# Stepwise editing of a minibinder against a DUF2384 domain-containing protein

The target is a DUF2384 domain-containing protein from Rhizobiaceae, possibly represented here by a single domain.

Target sequence: MRTSANMPIRQRLEVASHGQIHSYNGTTVLELTKLGFSVEELHRFVAPRRTLARRIANGEPLTIGENDGALRVARVMKLAERVFGDIGRAQKWLRKPNRGMQGIVPIDLLEAESGAVLVEQALHQIDHGIYV

Starting binder sequence: SLPEHFSPEFKKLVREFKKEFKKLMKRKDLSPEEQIDELFDLFMDYAEELPLFSSEEMEFFVKVYQKFYKKLKKKLQ

Predicted complex (target, then binder):
């Protein structure tokens, strides 16, 4: 019996996650704007402006790296929305200098997975304080 | 024509986008490849307003863009 290692990485991720790893494409990538991200931020975190526009024009799949960027900002924003109770407050928090992060603005950490982990940790700490 | 339940603001956005696309199609100084590049820029600038509208309206606007892209691609053939 052959192992699953011969599957493309995107397919392996979908199977292993029971479909929880979402696949954005040119038809759905603009849904991120409903989470409060600007188009400018989409090409910052997902794909360059011209590339993104072409993917939308053709309904193309995003590359793995592009989709990882989209999933990252969506994941962080959904957590922030849950913590603060609405999109507007969550987006304001993401855009303010943060004392716990040495004055770094949380959204600026979302270009990398390691930065997103730090933002998520900060959100969980806020959430814990709300319950205490 | 545009569905009746779409907001007046969205209908205005679509009409303006269509108007700008018609001007773009008539640019004699641009190759079809250059017109496609300008269409990308035009679409992304209008897309900045999409968070103000419903998901159905956003989907419609994307389809309009896809239709314009196809028209320009046909000029290359």
């Amino acid at each position: 019996m052959r192992t699953s290692a011969n599957m493309p990485i995107r397919q392996r991720l979908e199977v292993a996650s029971h479909g929880q790893i979402h696949s954005y494409n040119g038809t759905t990538v603009l849904e991120l704007t409903k989470l409060g991200f600007s188009v400018e931020e989409l090409h910052r975190f997902v794909a360059p402006r011209r590339t993104l526009a072409r993917r939308i024009a053709n309904g193309e799949p995003l590359t793995i790296g592009e989709n990882d960027g989209a999933l990252r900002v969506a994941r962080v924003m959904k957590l922030a929305e849950r913590v603060f109770g609405d999109i507007g407050r969550a987006q304001k928090w993401l855009r303010k200098p943060n004392r716990g992060m040495q004055g770094i603005v949380p959204i600026d950490l979302l270009e990398a997975e390691s930065g997103a982990v730090l933002v998520e940790q900060a959100l969980h700490q806020i959430d814990h304080g709300i319950y205490v | 024509s545009l569905p009746e339940h779409f907001s007046p603001e969205f209908k205005k956005l679509v009409r303006e986008f269509k108007k700008e696309f018609k001007k773009l199609m008539k640019r004699k100084d641009l190759s079809p490849e250059e017109q496609i590049d300008e269409l990308f820029d035009l679409f992304m600038d209008y897309a900045e307003e999409l968070p103000l509208f419903s998901s159905e309206e956003m989907e419609f606007f994307v389809k309009v863009y896809q239709k314009f892209y196809k028209k320009l691609k046909k000029k290359l053939q």

All structures and outcomes are computed rather than measured, with each effect judged by comparing predicted complexes.

## 1. Met58Glu

With Met58Glu in helix 3, the binder is predicted to bind about as tightly as the starting sequence, which remains the working design. The methionine rests against target Leu30 and Lys34, whereas the glutamate forms a salt bridge with Lys34. The pose shifts, and binder Pro51 leaves target Thr33. The new charge pair may simply offset the lost packing.

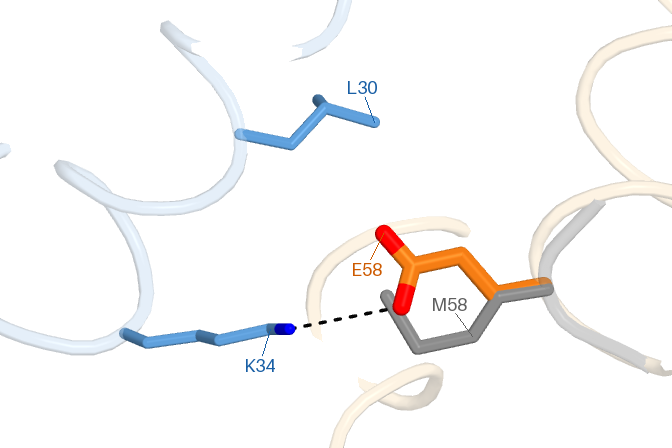
Met58Glu beside target Leu30 and Lys34, with the old binder overlaid on the new pose, the old side chain in gray, the new one in orange and target residues in blue. In every panel, a dashed line is a polar contact in that particular model; only those that persist from model to model count as bonds in the text.

## 2. Glu48Gln

Glu48Gln, in helix 2, leaves predicted binding essentially unchanged and is not kept. The amide preserves contact with target Val39 and removes a negative charge close to target Glu40, but the hydrogen bond to that residue's backbone disappears. Relief of repulsion and loss of the bond plausibly cancel.

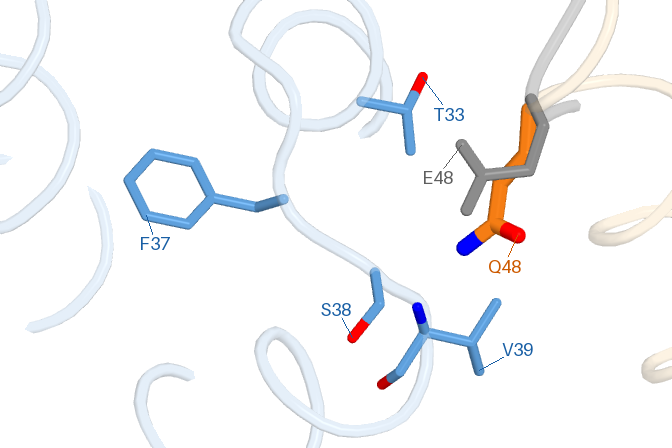
Glu48Gln near target Thr33, Phe37, Ser38 and Val39, with the old binder overlaid on the new pose.

## 3. Leu50Arg, Ser54Glu and Gln66Arg

Together, Leu50Arg, Ser54Glu and Gln66Arg give a variant predicted to bind far more weakly, and all are dropped. In helix 3, binder Arg66 adds hydrogen bonds to target Thr27 and the Ala57 backbone. However, binder positions 50, in helix 2, and 54, in the following loop, lose their light contacts with target Leu30 and Lys34, and the pose shifts. Extra hydrogen bonds do not guarantee a gain, and no single edit can be blamed.

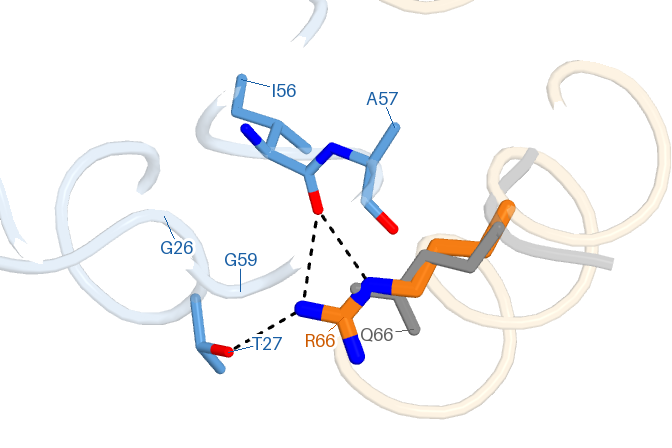
Gln66Arg among target Gly26, Thr27, Ile56, Ala57 and Gly59.

## 4. Ser54Ile, Tyr65Leu and Tyr69Phe

Combining Ser54Ile in the loop with Tyr65Leu and Tyr69Phe in helix 3 weakens predicted binding sharply, so the working design stands. Before the edits, binder Tyr65 donates a hydrogen bond to the backbone of target Ala53, and the two tyrosines cover target Ile56, Ala57 and Asn58. The variant cannot be placed reliably on the target, so its contacts offer no explanation.

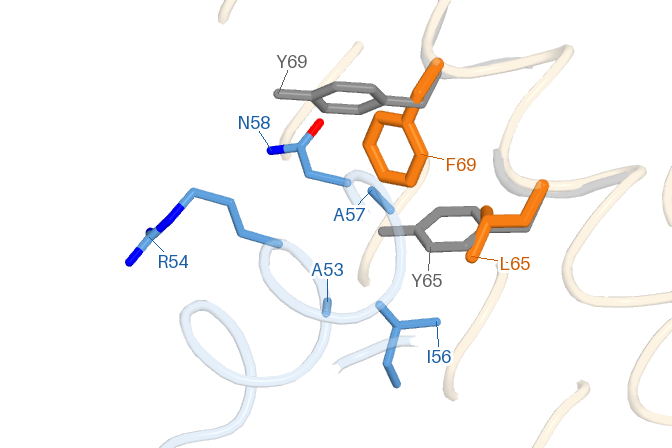
Tyr69Phe and Tyr65Leu near target Ala53, Ile56, Ala57 and Asn58, with the variant superimposed on the earlier pose.

## 5. Tyr69His

The Tyr69His variant is predicted to bind much as before and is set aside. The smaller ring still meets target Ala57 but no longer reaches Asn58. Elsewhere, binder Tyr65 loses its hydrogen bond while binder Ser55 gains one to target Glu31. Position 69 does not appear to require tyrosine.

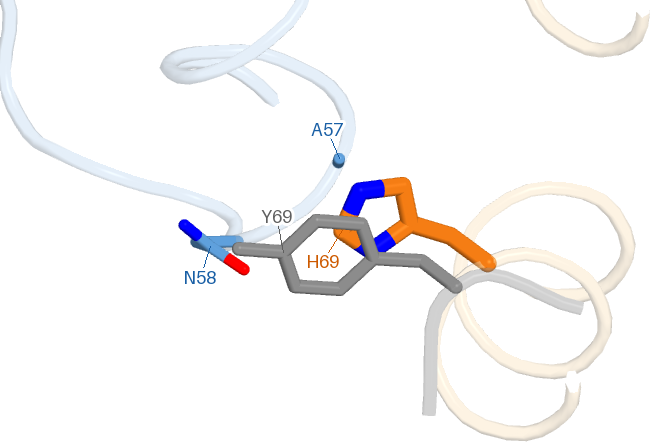
Tyr69His beside target Ala57 and Asn58.

## 6. Ala47Gly, Glu48Gln and Tyr69Phe

A binder carrying Ala47Gly, Glu48Gln and Tyr69Phe is predicted to bind more weakly and is not retained. Its Gly47 and Gln48 only graze target Val39, and its Phe69 keeps target Ala57 but loses Asn58. Because Glu48Gln alone is neutral in step 2, loosening of helix 2 by glycine is one possible cause, although this step does not isolate it.

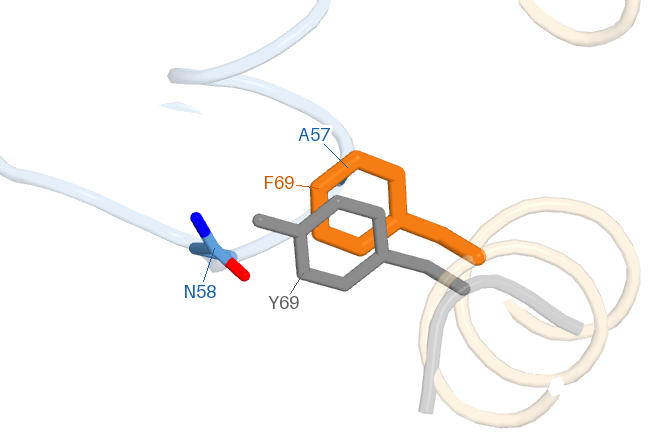
Tyr69Phe beside target Ala57 and Asn58.

## 7. Tyr65Ile

Tyr65Ile makes no appreciable difference to predicted binding, and tyrosine stays. Isoleucine maintains contact with target Ala57 while giving up Ile56 and the hydrogen bond to the Ala53 backbone. This suggests that the bond is dispensable and that a smaller hydrophobic side chain can serve here.

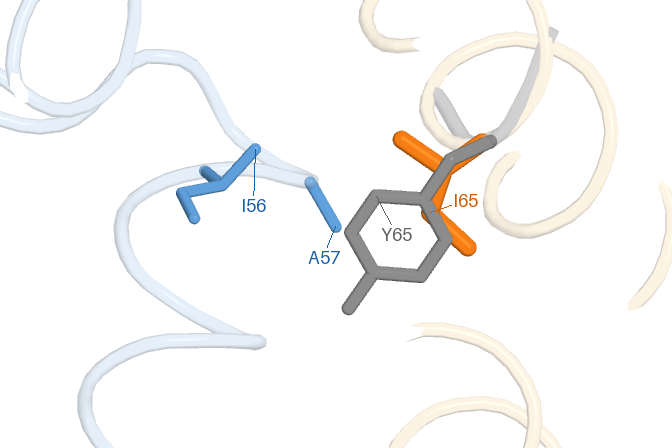
Tyr65Ile near target Ile56 and Ala57, with the old binder overlaid on the new pose.

## 8. Ser54Trp

With Ser54Trp, the binder is predicted to bind more weakly, and the edit is discarded. The loop serine lies at the edge of target Lys34, whereas tryptophan brushes target Asn25 and Thr27. The pose shifts, separating binder Glu48 from target Val39 and binder Pro51 from target Thr33. The large ring seems to displace the binder without finding a snug site of its own.

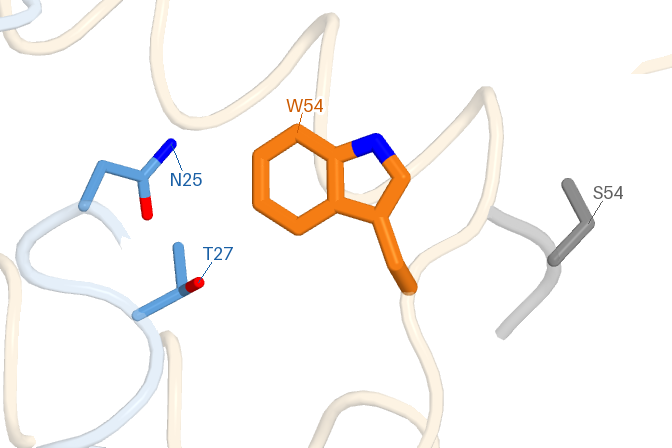
Ser54Trp near target Asn25 and Thr27, with the old binder overlaid on the new pose.

## 9. Phe40Gly

Phe40Gly, in helix 2, yields a binder predicted to bind more tightly, and it becomes the working design. Phenylalanine lies against target Arg50, Ala53 and Arg54, while glycine makes only marginal contact with Ala53. Binder Met44 also gains contact with target His43. The contacts alone do not explain the improvement, but the rigid ring may have fitted poorly between the arginines and kept the helix from settling.

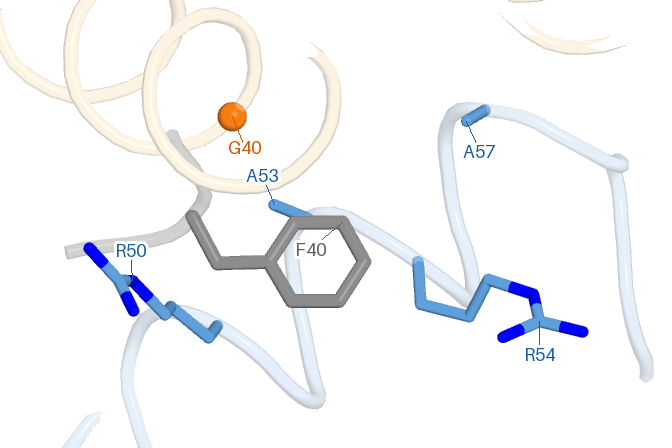
Phe40Gly facing target Arg50, Ala53, Arg54 and Ala57.

## 10. Glu48Pro

Predicted binding is weaker with Glu48Pro, which is not carried forward. In the current working design, the glutamate forms hydrogen bonds with the backbone of target Val39 and Glu40. Proline still touches Val39 but cannot make those bonds, and it may also strain helix 2.

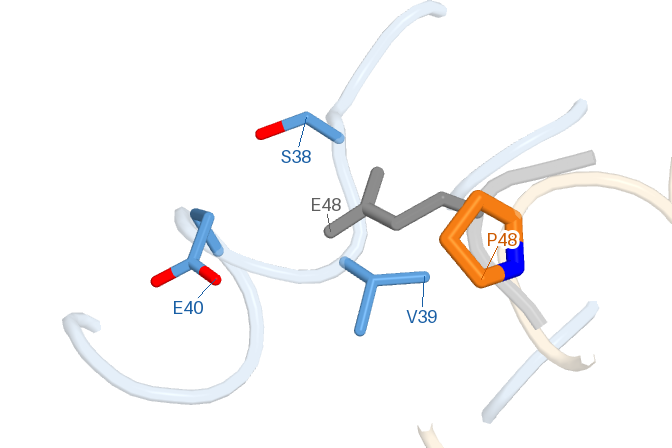
Glu48Pro beside target Ser38, Val39 and Glu40.

## 11. Ala47Val, Glu48Leu and Phe53Asn

The variant with Ala47Val, Glu48Leu and Phe53Asn is predicted to bind much more weakly and is rejected. Both new aliphatic side chains meet target Val39, but the glutamate's hydrogen bonds vanish, as does the backbone hydrogen bond from binder loop position 53 to target Lys34. Binder Pro51 and Met58 also lose target Thr33 and Lys34, respectively. Hydrophobic contact apparently cannot compensate for this loosening around the loop.

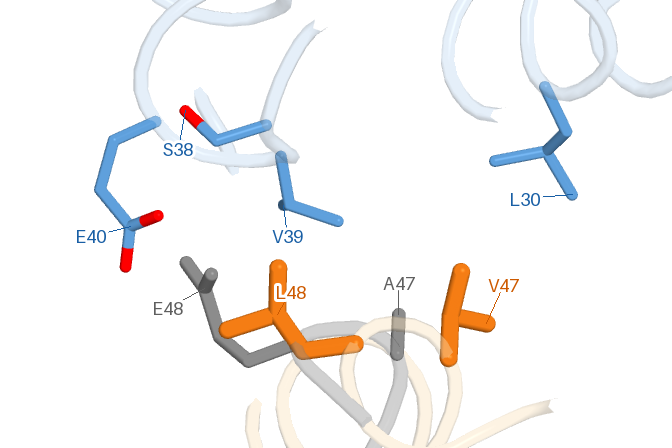
Glu48Leu and Ala47Val near target Leu30, Ser38, Val39 and Glu40.

## 12. Val62Ala

Val62Ala, in helix 3, is predicted to leave binding about level, so valine remains. Alanine retains only a trace of the contact with target Ile56, while binder Ser55 gains a hydrogen bond to target Glu31. Either these changes balance or the valine contributes little.

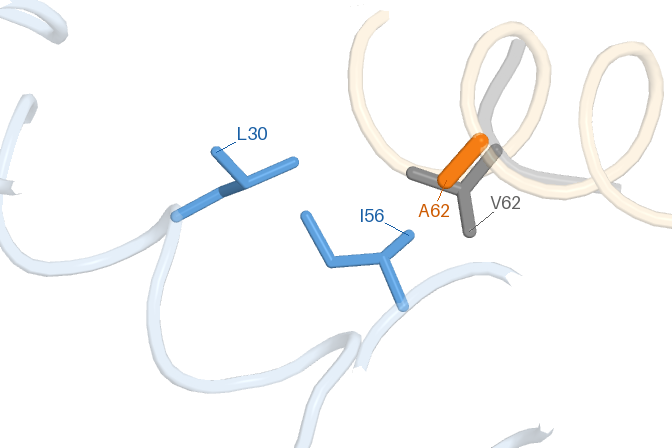
Val62Ala near target Leu30 and Ile56.

## 13. Phe53Thr

After Phe53Thr, the binder is predicted to bind about equally well, and the edit is not adopted. The loop's backbone hydrogen bond to target Lys34 gives way to a faint contact. Loss of that bond alone is therefore unlikely to account for step 11.

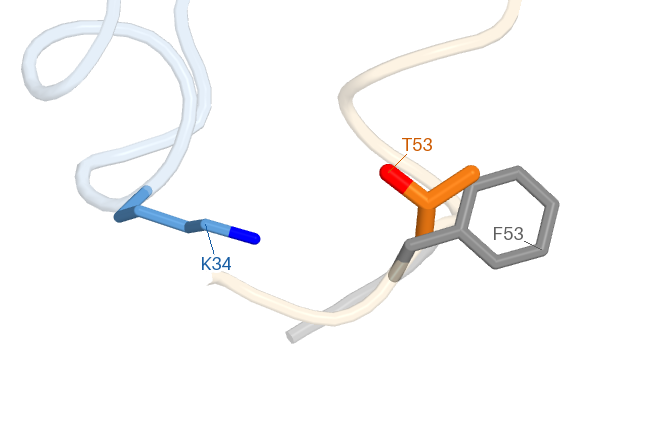
Phe53Thr beside target Lys34.

## 14. Asp37Arg, Ser55Trp and Gln66Tyr

Asp37Arg in helix 2, with Ser55Trp and Gln66Tyr in helix 3, greatly weakens predicted binding, and none is kept. In the working design, Asp37 forms a salt bridge with target Arg50, Ser55 skims target Glu31 and Lys34, and Gln66 bonds to the backbone of target Ile56. Repulsion between binder Arg37 and target Arg50 is plausible, but the variant has no dependable pose and the other edits may contribute.

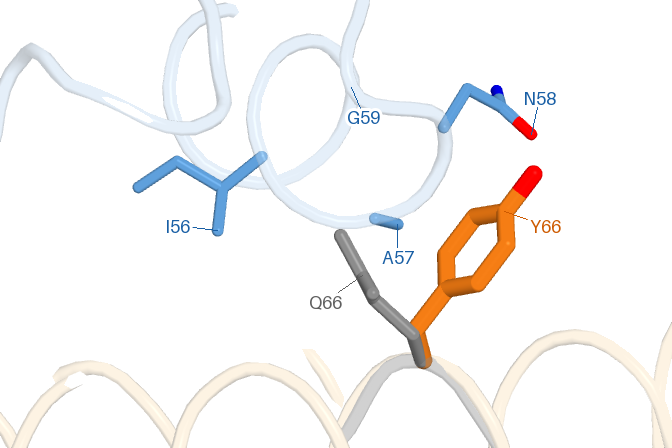
Gln66Tyr near target Ile56, Ala57, Asn58 and Gly59, with the variant superimposed on the earlier pose.

## 15. Met44Gln

Met44Gln, in helix 2, has little effect on predicted binding, and the working design is unchanged. Methionine nestles among target His43, Arg49, Leu52 and Ala53. Glutamine instead contacts target Val39 and Arg49, with hydrogen bonds to His43 and the Arg49 backbone. The site appears to accept polar bonds in exchange for some nonpolar packing.

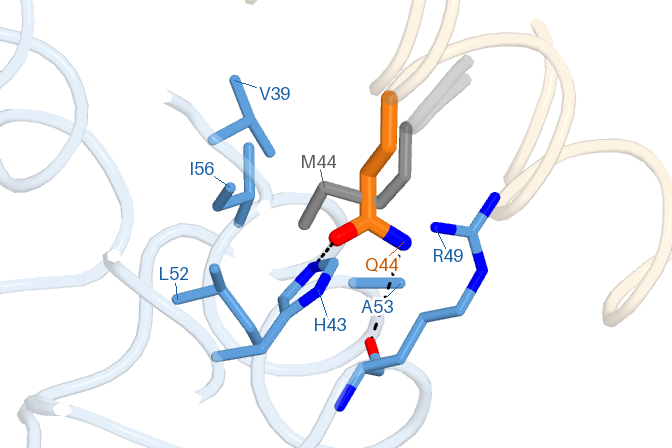
Met44Gln among target Val39, His43, Arg49, Leu52, Ala53 and Ile56.

## 16. Glu48Ala, Ser54Lys and Gln66Phe

With Glu48Ala, Ser54Lys and Gln66Phe, the binder is predicted to bind far more weakly, and the set is dropped. Binder Ala48 and Phe66 still touch the target, but their side chains cannot hydrogen-bond to its backbone. Binder Lys54 finds no stable partner, and the salt bridge from binder Asp41 to target Arg49 breaks. These polar losses probably add up, though their shares are unknown.

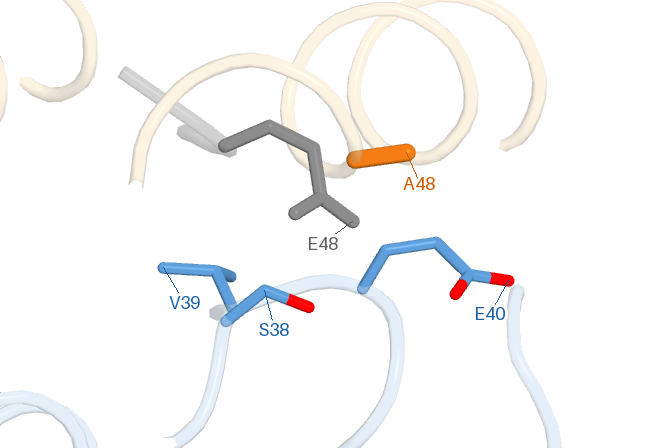
Glu48Ala beside target Ser38, Val39 and Glu40.

## 17. Phe43Tyr, Pro51Gln and Tyr65Trp

Phe43Tyr and Pro51Gln in helix 2, together with Tyr65Trp, cause a large drop in predicted binding and are discarded. Binder Tyr43 keeps target Ile56 but loses Leu30, and binder Tyr69 loses a hydrogen bond to target Asn58. The new Gln51 and Trp65 reproduce their predecessors' contacts. A hydroxyl may be unwelcome on the nonpolar patch facing position 43, but such modest changes do not explain the size of the effect.

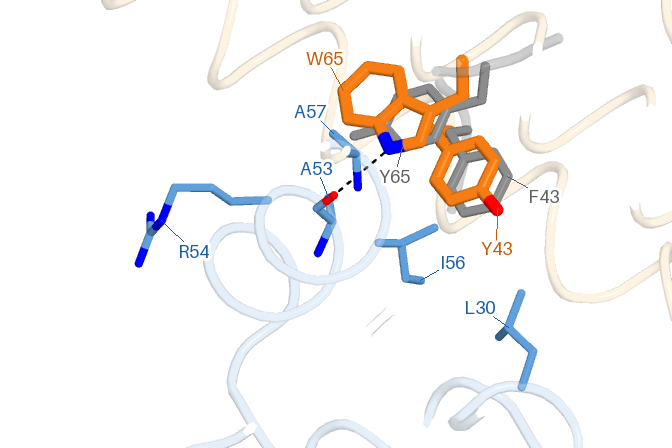
Tyr65Trp and Phe43Tyr near target Leu30, Ala53, Arg54, Ile56 and Ala57.

## 18. Gly40Gln, Met44Trp and Lys73Gln

The combination of Gly40Gln, Met44Trp and Lys73Gln is predicted to bind more tightly and becomes the working design. Binder Trp44 keeps the methionine's partners, extends to target Val39 and Ile56, and forms a hydrogen bond with the Arg49 backbone. Binder Gln40 bonds to target Arg50 and rests on Ala53, while Gln73 in helix 3 just reaches target Asn58.

Some interactions are lost, including the salt bridge from binder Asp45 to target Arg49. Tryptophan plausibly unites the packing of methionine with the hydrogen bonding seen in step 15, but the gain belongs to the edits as a group.

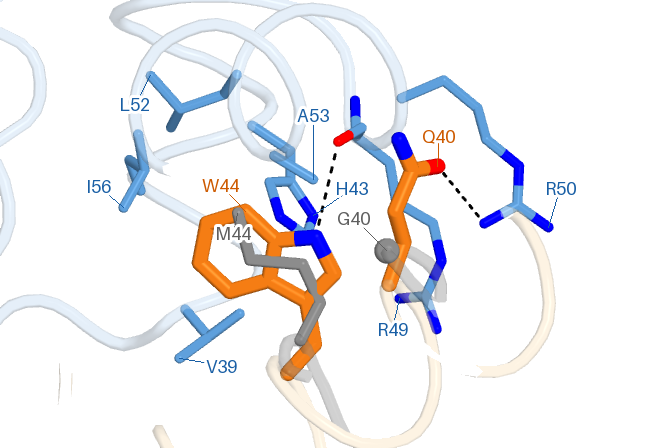
Met44Trp and Gly40Gln among target Val39, His43, Arg49, Arg50, Leu52, Ala53 and Ile56.

## 19. Asp37Glu, Met58Val and Tyr69Phe

Asp37Glu, Met58Val and Tyr69Phe leave predicted binding about the same and are not taken up. Binder Glu37 keeps its packing and backbone hydrogen bond with target Arg50, though not the salt bridge. Binder Val58 scarcely reaches target Leu30 and loses Lys34, while binder Phe69 still covers target Ala57. These fairly conservative replacements seem tolerable together.

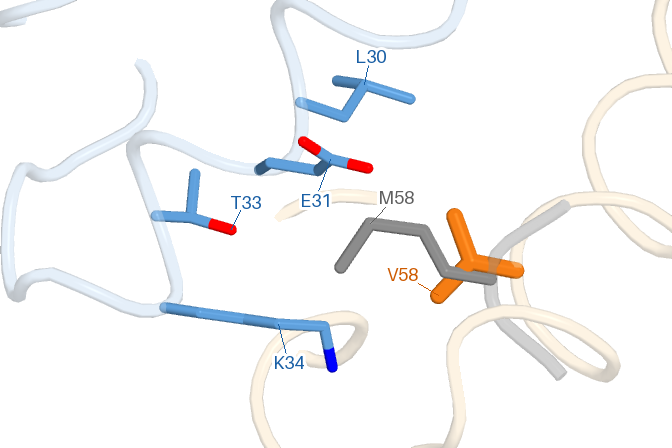
Met58Val near target Leu30, Glu31, Thr33 and Lys34.

## The resulting design

The best design overall comes from step 18 and is predicted to bind far more tightly than the start. It carries Phe40Gln, reached through glycine, along with Met44Trp and Lys73Gln.

Final binder sequence: SLPEHFSPEFKKLVREFKKEFKKLMKRKDLSPEEQIDELQDLFWDYAEELPLFSSEEMEFFVKVYQKFYKKLQKKLQ

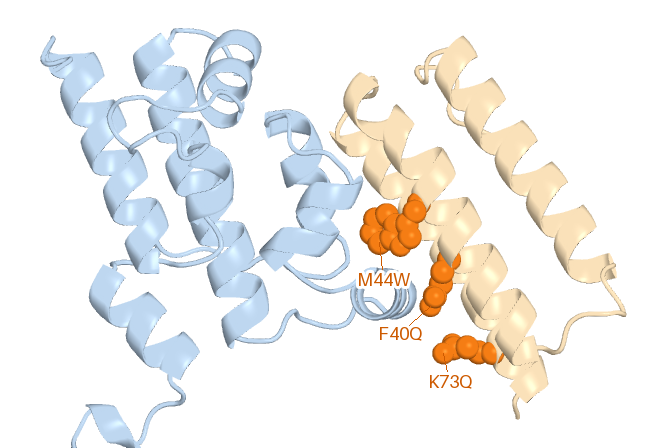
The final complex, with the target in pale blue, the binder in pale orange and side chains that differ from the start as orange spheres.

## What this target wants from a binder

The predictions favor a binder whose helix 2 meets target Arg49 and Arg50 with acidic residues at positions 37 and 41, and with glycine or glutamine rather than phenylalanine at 40. In the best combination, binder position 44 holds tryptophan, a broad hydrophobic side chain with a hydrogen-bond donor, which spans target Val39, His43, Leu52, Ala53 and Ile56. Glutamate or glutamine suits binder position 48.

Binder Phe43, Met58, Val62, Tyr65 and Tyr69 cover the nonpolar surface formed by target Leu30, Ile56 and Ala57, and the helix 3 members of this group tolerate some substitution. Binder Gln66 adds a hydrogen bond to the target backbone. Every variant replacing it fares far worse in the predictions, although none changes it alone.

The predictions argue most directly against proline at binder position 48 and tryptophan at 54, where the small serine is the safest choice. Combined edits suggest, less certainly, avoiding a positive charge opposite target Arg50 and the removal of several hydrogen bonds to the target backbone at once.